# A nanobody on the helices of ribosomal protein L29

The surface this nanobody covers is mostly helical. Arginines and a lysine give it positive charge, aromatic and aliphatic side chains offer nonpolar patches, and a short loop lies between the helices. It belongs to the 50S ribosomal protein L29 from Bacillaceae.

Target sequence: MKHNLSLMEQNTLSRLRREEQSLQLQLDSLGRRLHFLRRIKQTYSDRHTHDHYQKKMGDVLREMQHLHRKLMMNRSKQEAISGAEPVKEEA

Starting nanobody: QVQLQESGGGLVQPGGSLTLSCAASGYTSGIEVMGWFRQAPGKENEGVAAIDVGSGITTYADSVKGRFTISRDNAKDTVYLRMNSLKPEDTAIYYCASLVRLGNRFDFYAYWGQGTQVTVSS

Computed backbone of the complex, before any changes:
Amino acid sequence: MKHNLSLMEQNTLSRLRREEQSLQLQLDSLGRRLHFLRRIKQTYSDRHTHDHYQKKMGDVLREMQHLHRKLMMNRSKQEAISGAEPVKEEA
Amino acid sequence: QVQLQESGGGLVQPGGSLTLSCAASGYTSGIEVMGWFRQAPGKENEGVAAIDVGSGITTYADSVKGRFTISRDNAKDTVYLRMNSLKPEDTAIYYCASLVRLGNRFDFYAYWGQGTQVTVSS
Repeated sequence: MKHNLSLMEQNTLSRLRREEQSLQLQLDSLGRRLHFLRRIKQTYSDRHTHDHYQKKMGDVLREMQHLHRKLMMNRSKQEAISGAEPVKEEA
Repeated sequence: QVQLQESGGGLVQPGGSLTLSCAASGYTSGIEVMGWFRQAPGKENEGVAAIDVGSGITTYADSVKGRFTISRDNAKDTVYLRMNSLKPEDTAIYYCASLVRLGNRFDFYAYWGQGTQVTVSS
């Protein structure tokens, strides 16, 4: 029964899948940025550069959290149309 | 799209000095951060020093604070690591690395040089 999707449903799934791929690429890119920034130690007492890099990493984390919520919503919409189980969230 | 070339490594005695250079070429307008990492035998790769290209803000690992200085020549897309008061534990392969934004605000890549050996030994 669930294998017979309407043309409208098929078009919606195609759009959602393209959007999912774009969100995943953006998350992967921000993950590379965050990983690089974390590998740079931030200790220099007289200039307090710690705040600069902590703010920069915090901004990246907030954007990644935003994109992750969009990804989860996208996957939930796909599940509702196709009956497929949601993809497990990655750490 | 970014190529990094390190130079300046070598063998020095404890207490000596070396200056490493890293020249960036290719799509250098997207570089956000340039820095130095090192890997000693049997140890994990660790960050040593970095400079934010836009702000000029620098950072250092605790183990090199006060001994190493990172600087950048804005005209040449080149960063330097001046290493003073070198110790045997500074012995490692030193890698230049850059964080680059390509095109869109979400398209980031890290590029790495091939590394240059620094050996501090009597």

Residues are numbered sequentially along each chain, not by an antibody scheme. All structures and binding outcomes here are computed, not measured. Each mutant is built on the best design so far, the incumbent, and compared with it.

## CDR2 and the target's H52 and K56

According to the prediction, I51A with D52K makes the binder far worse at holding the target. The binder's D52 hydrogen-bonds to the target's H52 and forms a salt bridge with K56, while I51 only grazes the target's Y53. The mutant has no reliable pose. Putting lysine opposite lysine is the likelier cause, though the two substitutions are not tested separately.

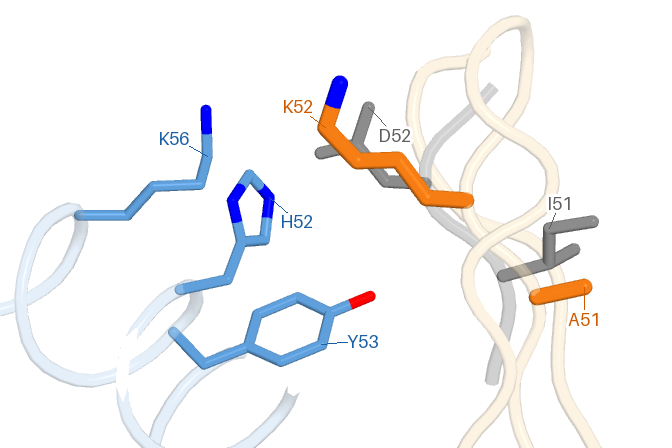
D52K and I51A near the target's H52, Y53 and K56, with old side chains in gray, new ones in orange and target residues in blue. Throughout, dashed lines are the polar contacts of just the one model drawn; the discussion ignores those that don't recur across predictions.

## Around the target's R33 and F36

With L99Y, predicted binding falls steeply. In CDR3, L99 rests against the target's R33, F36 and L37. The model cannot confidently place the tyrosine version, perhaps because a long, rigid ring does not fit the space leucine occupies.

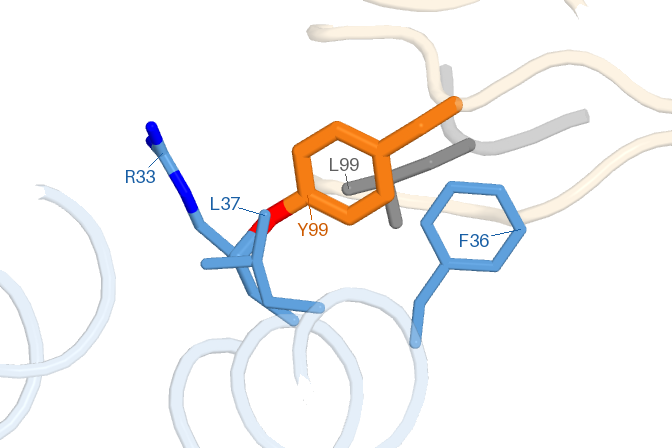
L99Y beside the target's R33, F36 and L37.

The A110S mutant performs about like the incumbent in the model. Alanine and serine both lie against the target's F36, so this CDR3 position seems to tolerate a small hydroxyl. The alanine stays.

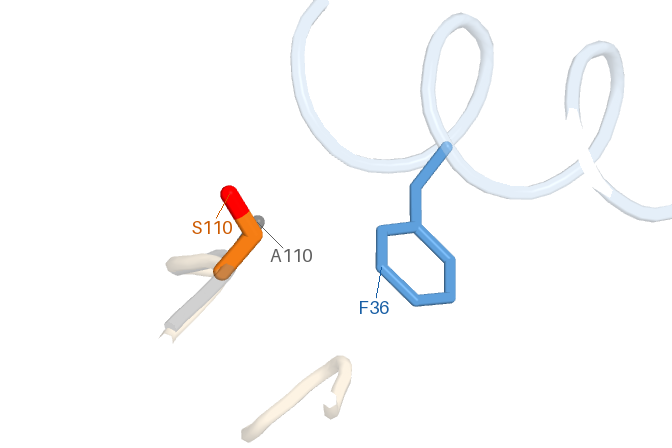
A110S beside the target's F36.

Together, V33H and I57R are predicted to be detrimental to binding. V33 in CDR1 touches the target's F36, and I57 in CDR2 touches its T49 and H52. No dependable pose emerges. Histidine may crowd the valine's site, or arginine may suit this positive surface poorly.

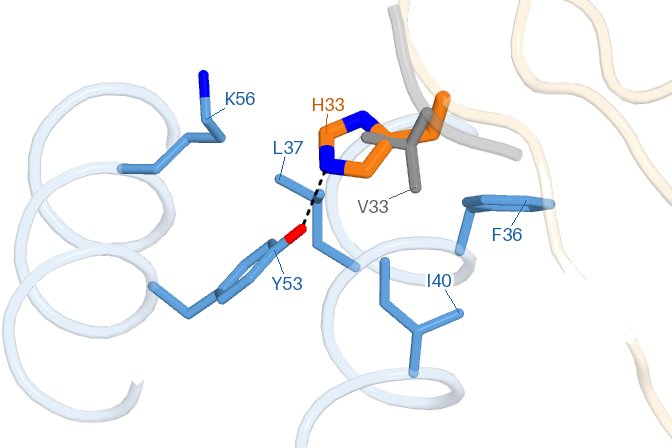
V33H among the target's F36, L37, I40, Y53 and K56.

With F108V, the target is expected to find the binder a looser partner. F108 in CDR3 lays its side chain against the target's R33, while its backbone hydrogen-bonds to S29 and R32. Valine could in principle make the same backbone bonds, yet the pose becomes uncertain, suggesting that the ring helps seat the loop.

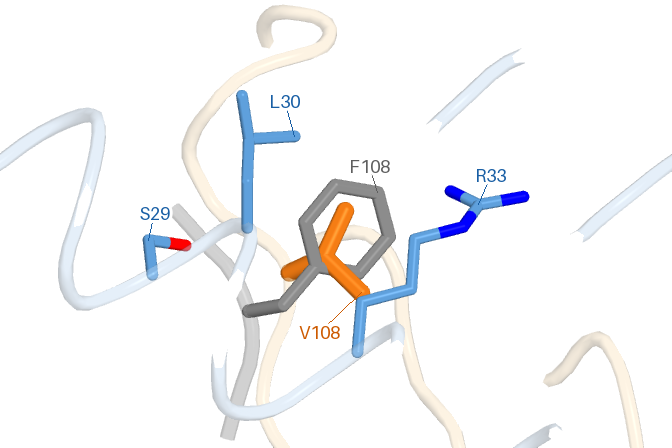
F108V near the target's S29, L30 and R33.

Combining L99P and F108H leaves the binder much worse at holding the target, by the prediction. Both original residues lean on the target's R33, and no trustworthy complex forms without them. Proline constrains the backbone and histidine is smaller and more polar than phenylalanine, so either could be responsible.

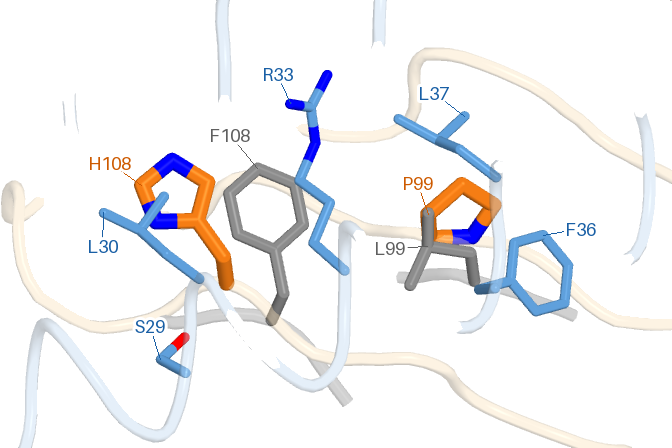
F108H and L99P with the target's S29, L30, R33, F36 and L37.

If E32G is applied, computed binding drops sharply. E32 in CDR1 forms salt bridges with the target's R33 and K56. Glycine removes that carboxylate and adds backbone flexibility, and the model finds no convincing pose. Losing a charge that ties two target helices to the binder is a plausible explanation.

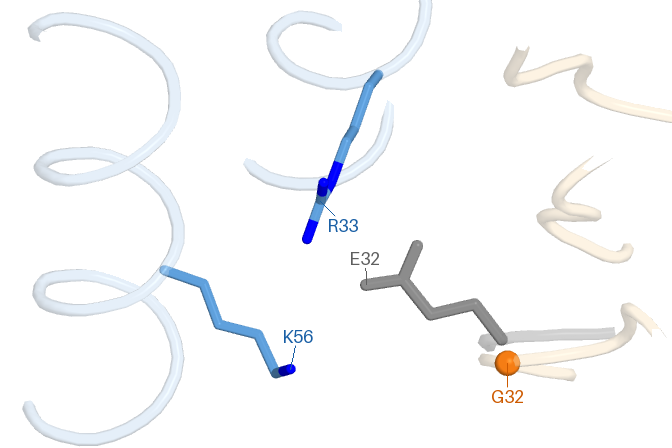
E32G facing the target's R33 and K56.

## CDR2 and the loop around the target's Y44

The mutant carrying T59S and L99I outperforms the incumbent in the prediction and replaces it. In CDR2, T59 touches the target's I40 and Y53 and hydrogen-bonds to the backbone of K41. Serine instead sits against Y44 and T49, with a hydrogen bond to T49, perhaps because losing a methyl group lets this region settle differently. I99 keeps the target's R33 and F36 but gives up L37, and the binder's A110 draws back from F36. This pair alone cannot show which substitution helps.

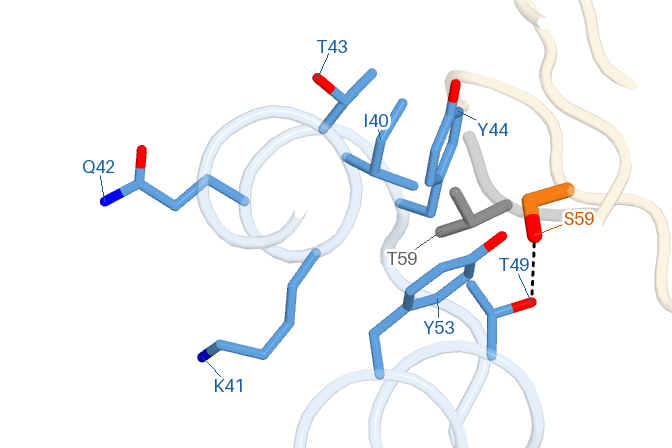
T59S among target residues including I40, K41, Y44, T49 and Y53.

A50L with D52H is predicted to be highly detrimental. The binder's small A50 nestles against the target's I40 and Y44, where leucine may not fit. Histidine at binder position 52 removes the negative charge facing the target's K56. The pose is unresolved, and both explanations remain open.

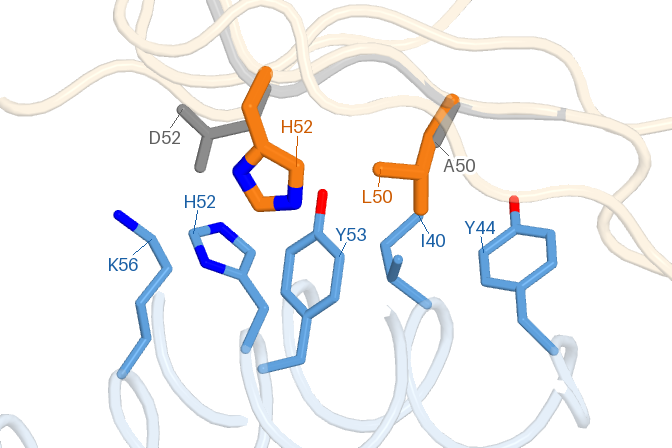
D52H and A50L, laid onto the earlier design's pose, with the target's I40, Y44, H52, Y53 and K56.

## Along CDR3

With R101Q, the target is predicted to find the binder a tighter partner, and this mutant becomes the incumbent. Neither arginine nor glutamine makes steady contact with the target, so contacts do not explain the gain. Shedding a positive charge may ease repulsion from this basic surface.

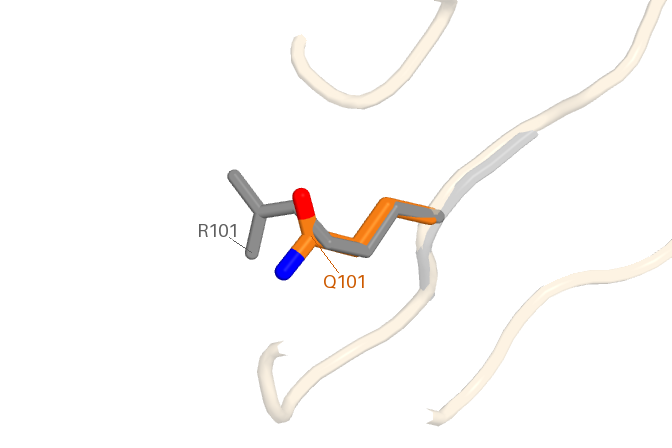
R101Q, with no target residue close enough to be drawn.

According to the prediction, D107L with Y109F weakens the binder's hold. D107, which by now only brushes the target's S29, becomes a leucine resting on Q26. Y109 lies against the target's R32, which phenylalanine scarcely reaches, and the binder's A61 loses touch with the target's Y44. The new leucine contact apparently does not make up for what is lost.

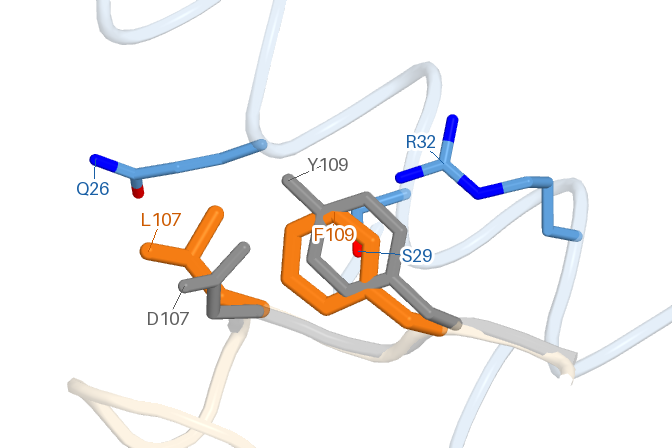
D107L and Y109F near the target's Q26, S29 and R32.

If I99L restores the original leucine, modelled binding goes down. Leucine regains the target's L37, and the binder's A110 returns to F36. Elsewhere, the binder's E32 stops packing against the target's K56, and Y44 loses both a backbone hydrogen bond from the binder's A49 and its contact with A61. This single reversal shows that isoleucine is preferred in this background, possibly because its branching seats the whole nanobody better.

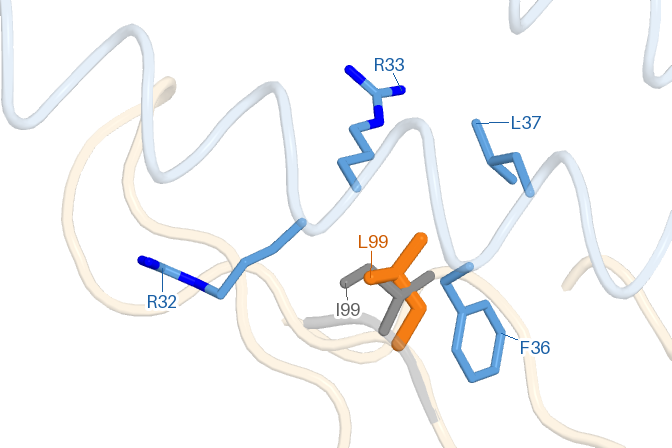
I99L with the target's R32, R33, F36 and L37.

The combination of D107L and A110S underperforms the incumbent in the model. L107 again reaches the target's Q26, while binder position 110 only skims F36 as either alanine or serine. Since A110S was neutral in the starting design, suspicion falls on D107L, which removes a negative charge near a positive surface.

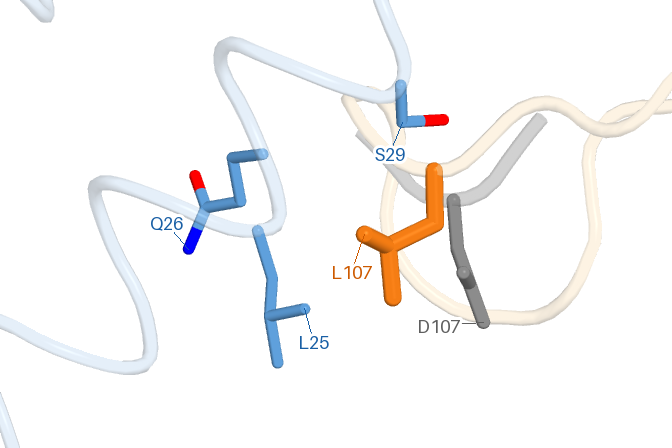
D107L near the target's L25, Q26 and S29.

## Binder position 57 and the CDR3 contacts with S29 and R32

Applied alone, I57E is predicted to be detrimental. The incumbent's I57 lies against the target's H48 and H52. Glutamate touches and hydrogen-bonds to H48 but leaves H52. Contacts shift around it: the binder's G47 and S59 gain hydrogen bonds to the target's Q42 and T43, respectively, while E32 loses its packing on K56, A49 its bond to Y44, and A50 its contact with I40. New polar contacts seem a poor exchange for that fit, and added negative charge does not help everywhere.

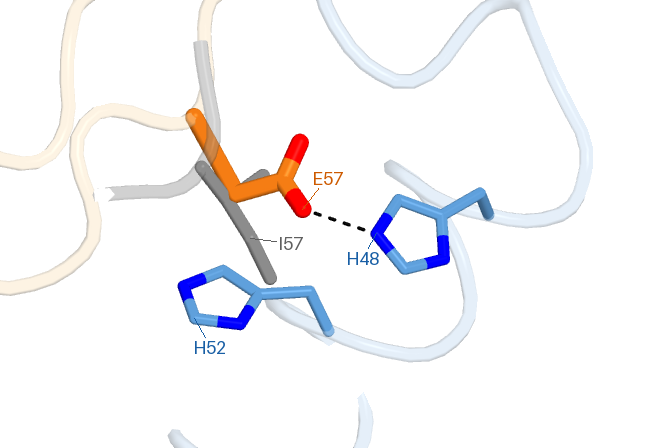
I57E beside the target's H48 and H52.

With I57A and F108L, the target is expected to find the binder a much looser partner. Alanine shortens the side chain that covers the target's two histidines. Leucine replaces the ring that now rests on both L30 and R33 of the target. With both contacts altered and no credible pose, the loss cannot be assigned to either.

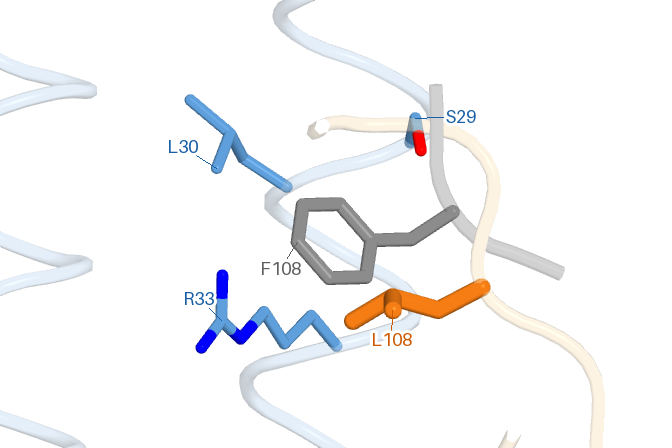
F108L near the target's S29, L30 and R33.

D107G with F108L also makes the binder far worse at holding the target, according to the prediction. D107 has little direct contact, but glycine could loosen the backbone next to F108, which hydrogen-bonds to the target's S29 and R32. Again the complex cannot be placed with confidence. F108L is never tested alone, but every mutant lacking this phenylalanine fares worse, which suggests the ring matters.

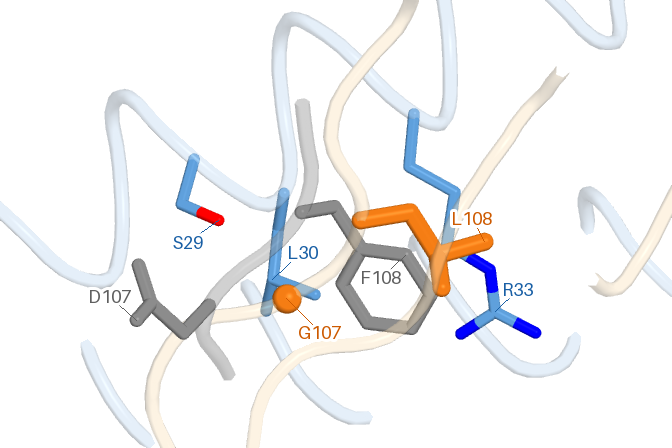
F108L and D107G, laid onto the earlier design's pose, with the target's S29, L30 and R33.

If Y109E is applied, predicted binding goes up, and the substitution is kept. Tyrosine lies against the target's R32, and glutamate preserves that contact while adding a salt bridge, the likely source of the gain. The binder's V33 also gains the target's Y53, and V48 gains a backbone hydrogen bond to Y44. In exchange, the binder's E32, A61 and F106 lose packing against the target's K56, Y44 and L30, respectively.

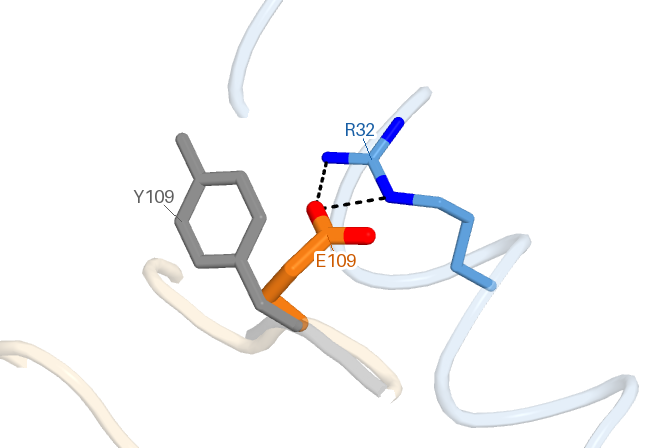
Y109E beside the target's R32.

## What this surface asks of a binder

The best design carries T59S, L99I, R101Q and Y109E. It is predicted to bind far better than the starting nanobody, with a confidently modelled interface.

Final sequence: QVQLQESGGGLVQPGGSLTLSCAASGYTSGIEVMGWFRQAPGKENEGVAAIDVGSGITSYADSVKGRFTISRDNAKDTVYLRMNSLKPEDTAIYYCASIVQLGNRFDFEAYWGQGTQVTVSS

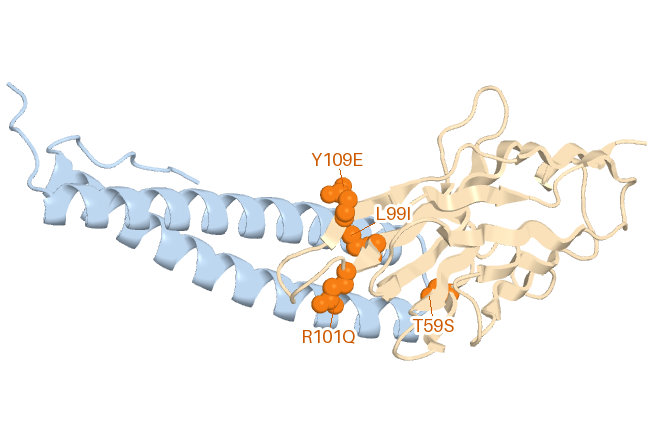
The whole final complex, with the target in pale blue, the binder in pale orange and side chains that differ from the start as orange spheres.

The predictions favor acidic side chains placed directly opposite the target's positive ones: binder E32 against R33 and K56, D52 against K56, and E109 against R32. Away from steady contact, they prefer glutamine to arginine at binder position 101. Charge still has to match locally, and the binder's R105 pairs with the target's E63 in the final model.

For packing, they favor isoleucine at binder position 99 against the target's R33 and F36, phenylalanine at 108 over L30 and R33, and isoleucine at 57 against H52. Small residues, A50 and S59, sit by the target's Y44, though neither is tested in isolation. Binder position 110 accepts alanine or serine in the starting design.

They argue against removing the acids at binder positions 32 and 52, putting tyrosine at 99, replacing the ring at 108 or charging position 57. Mutants that trade away D107 also fare worse, though always with a second substitution. Throughout, a new local contact is worth judging by what it costs the rest of the interface.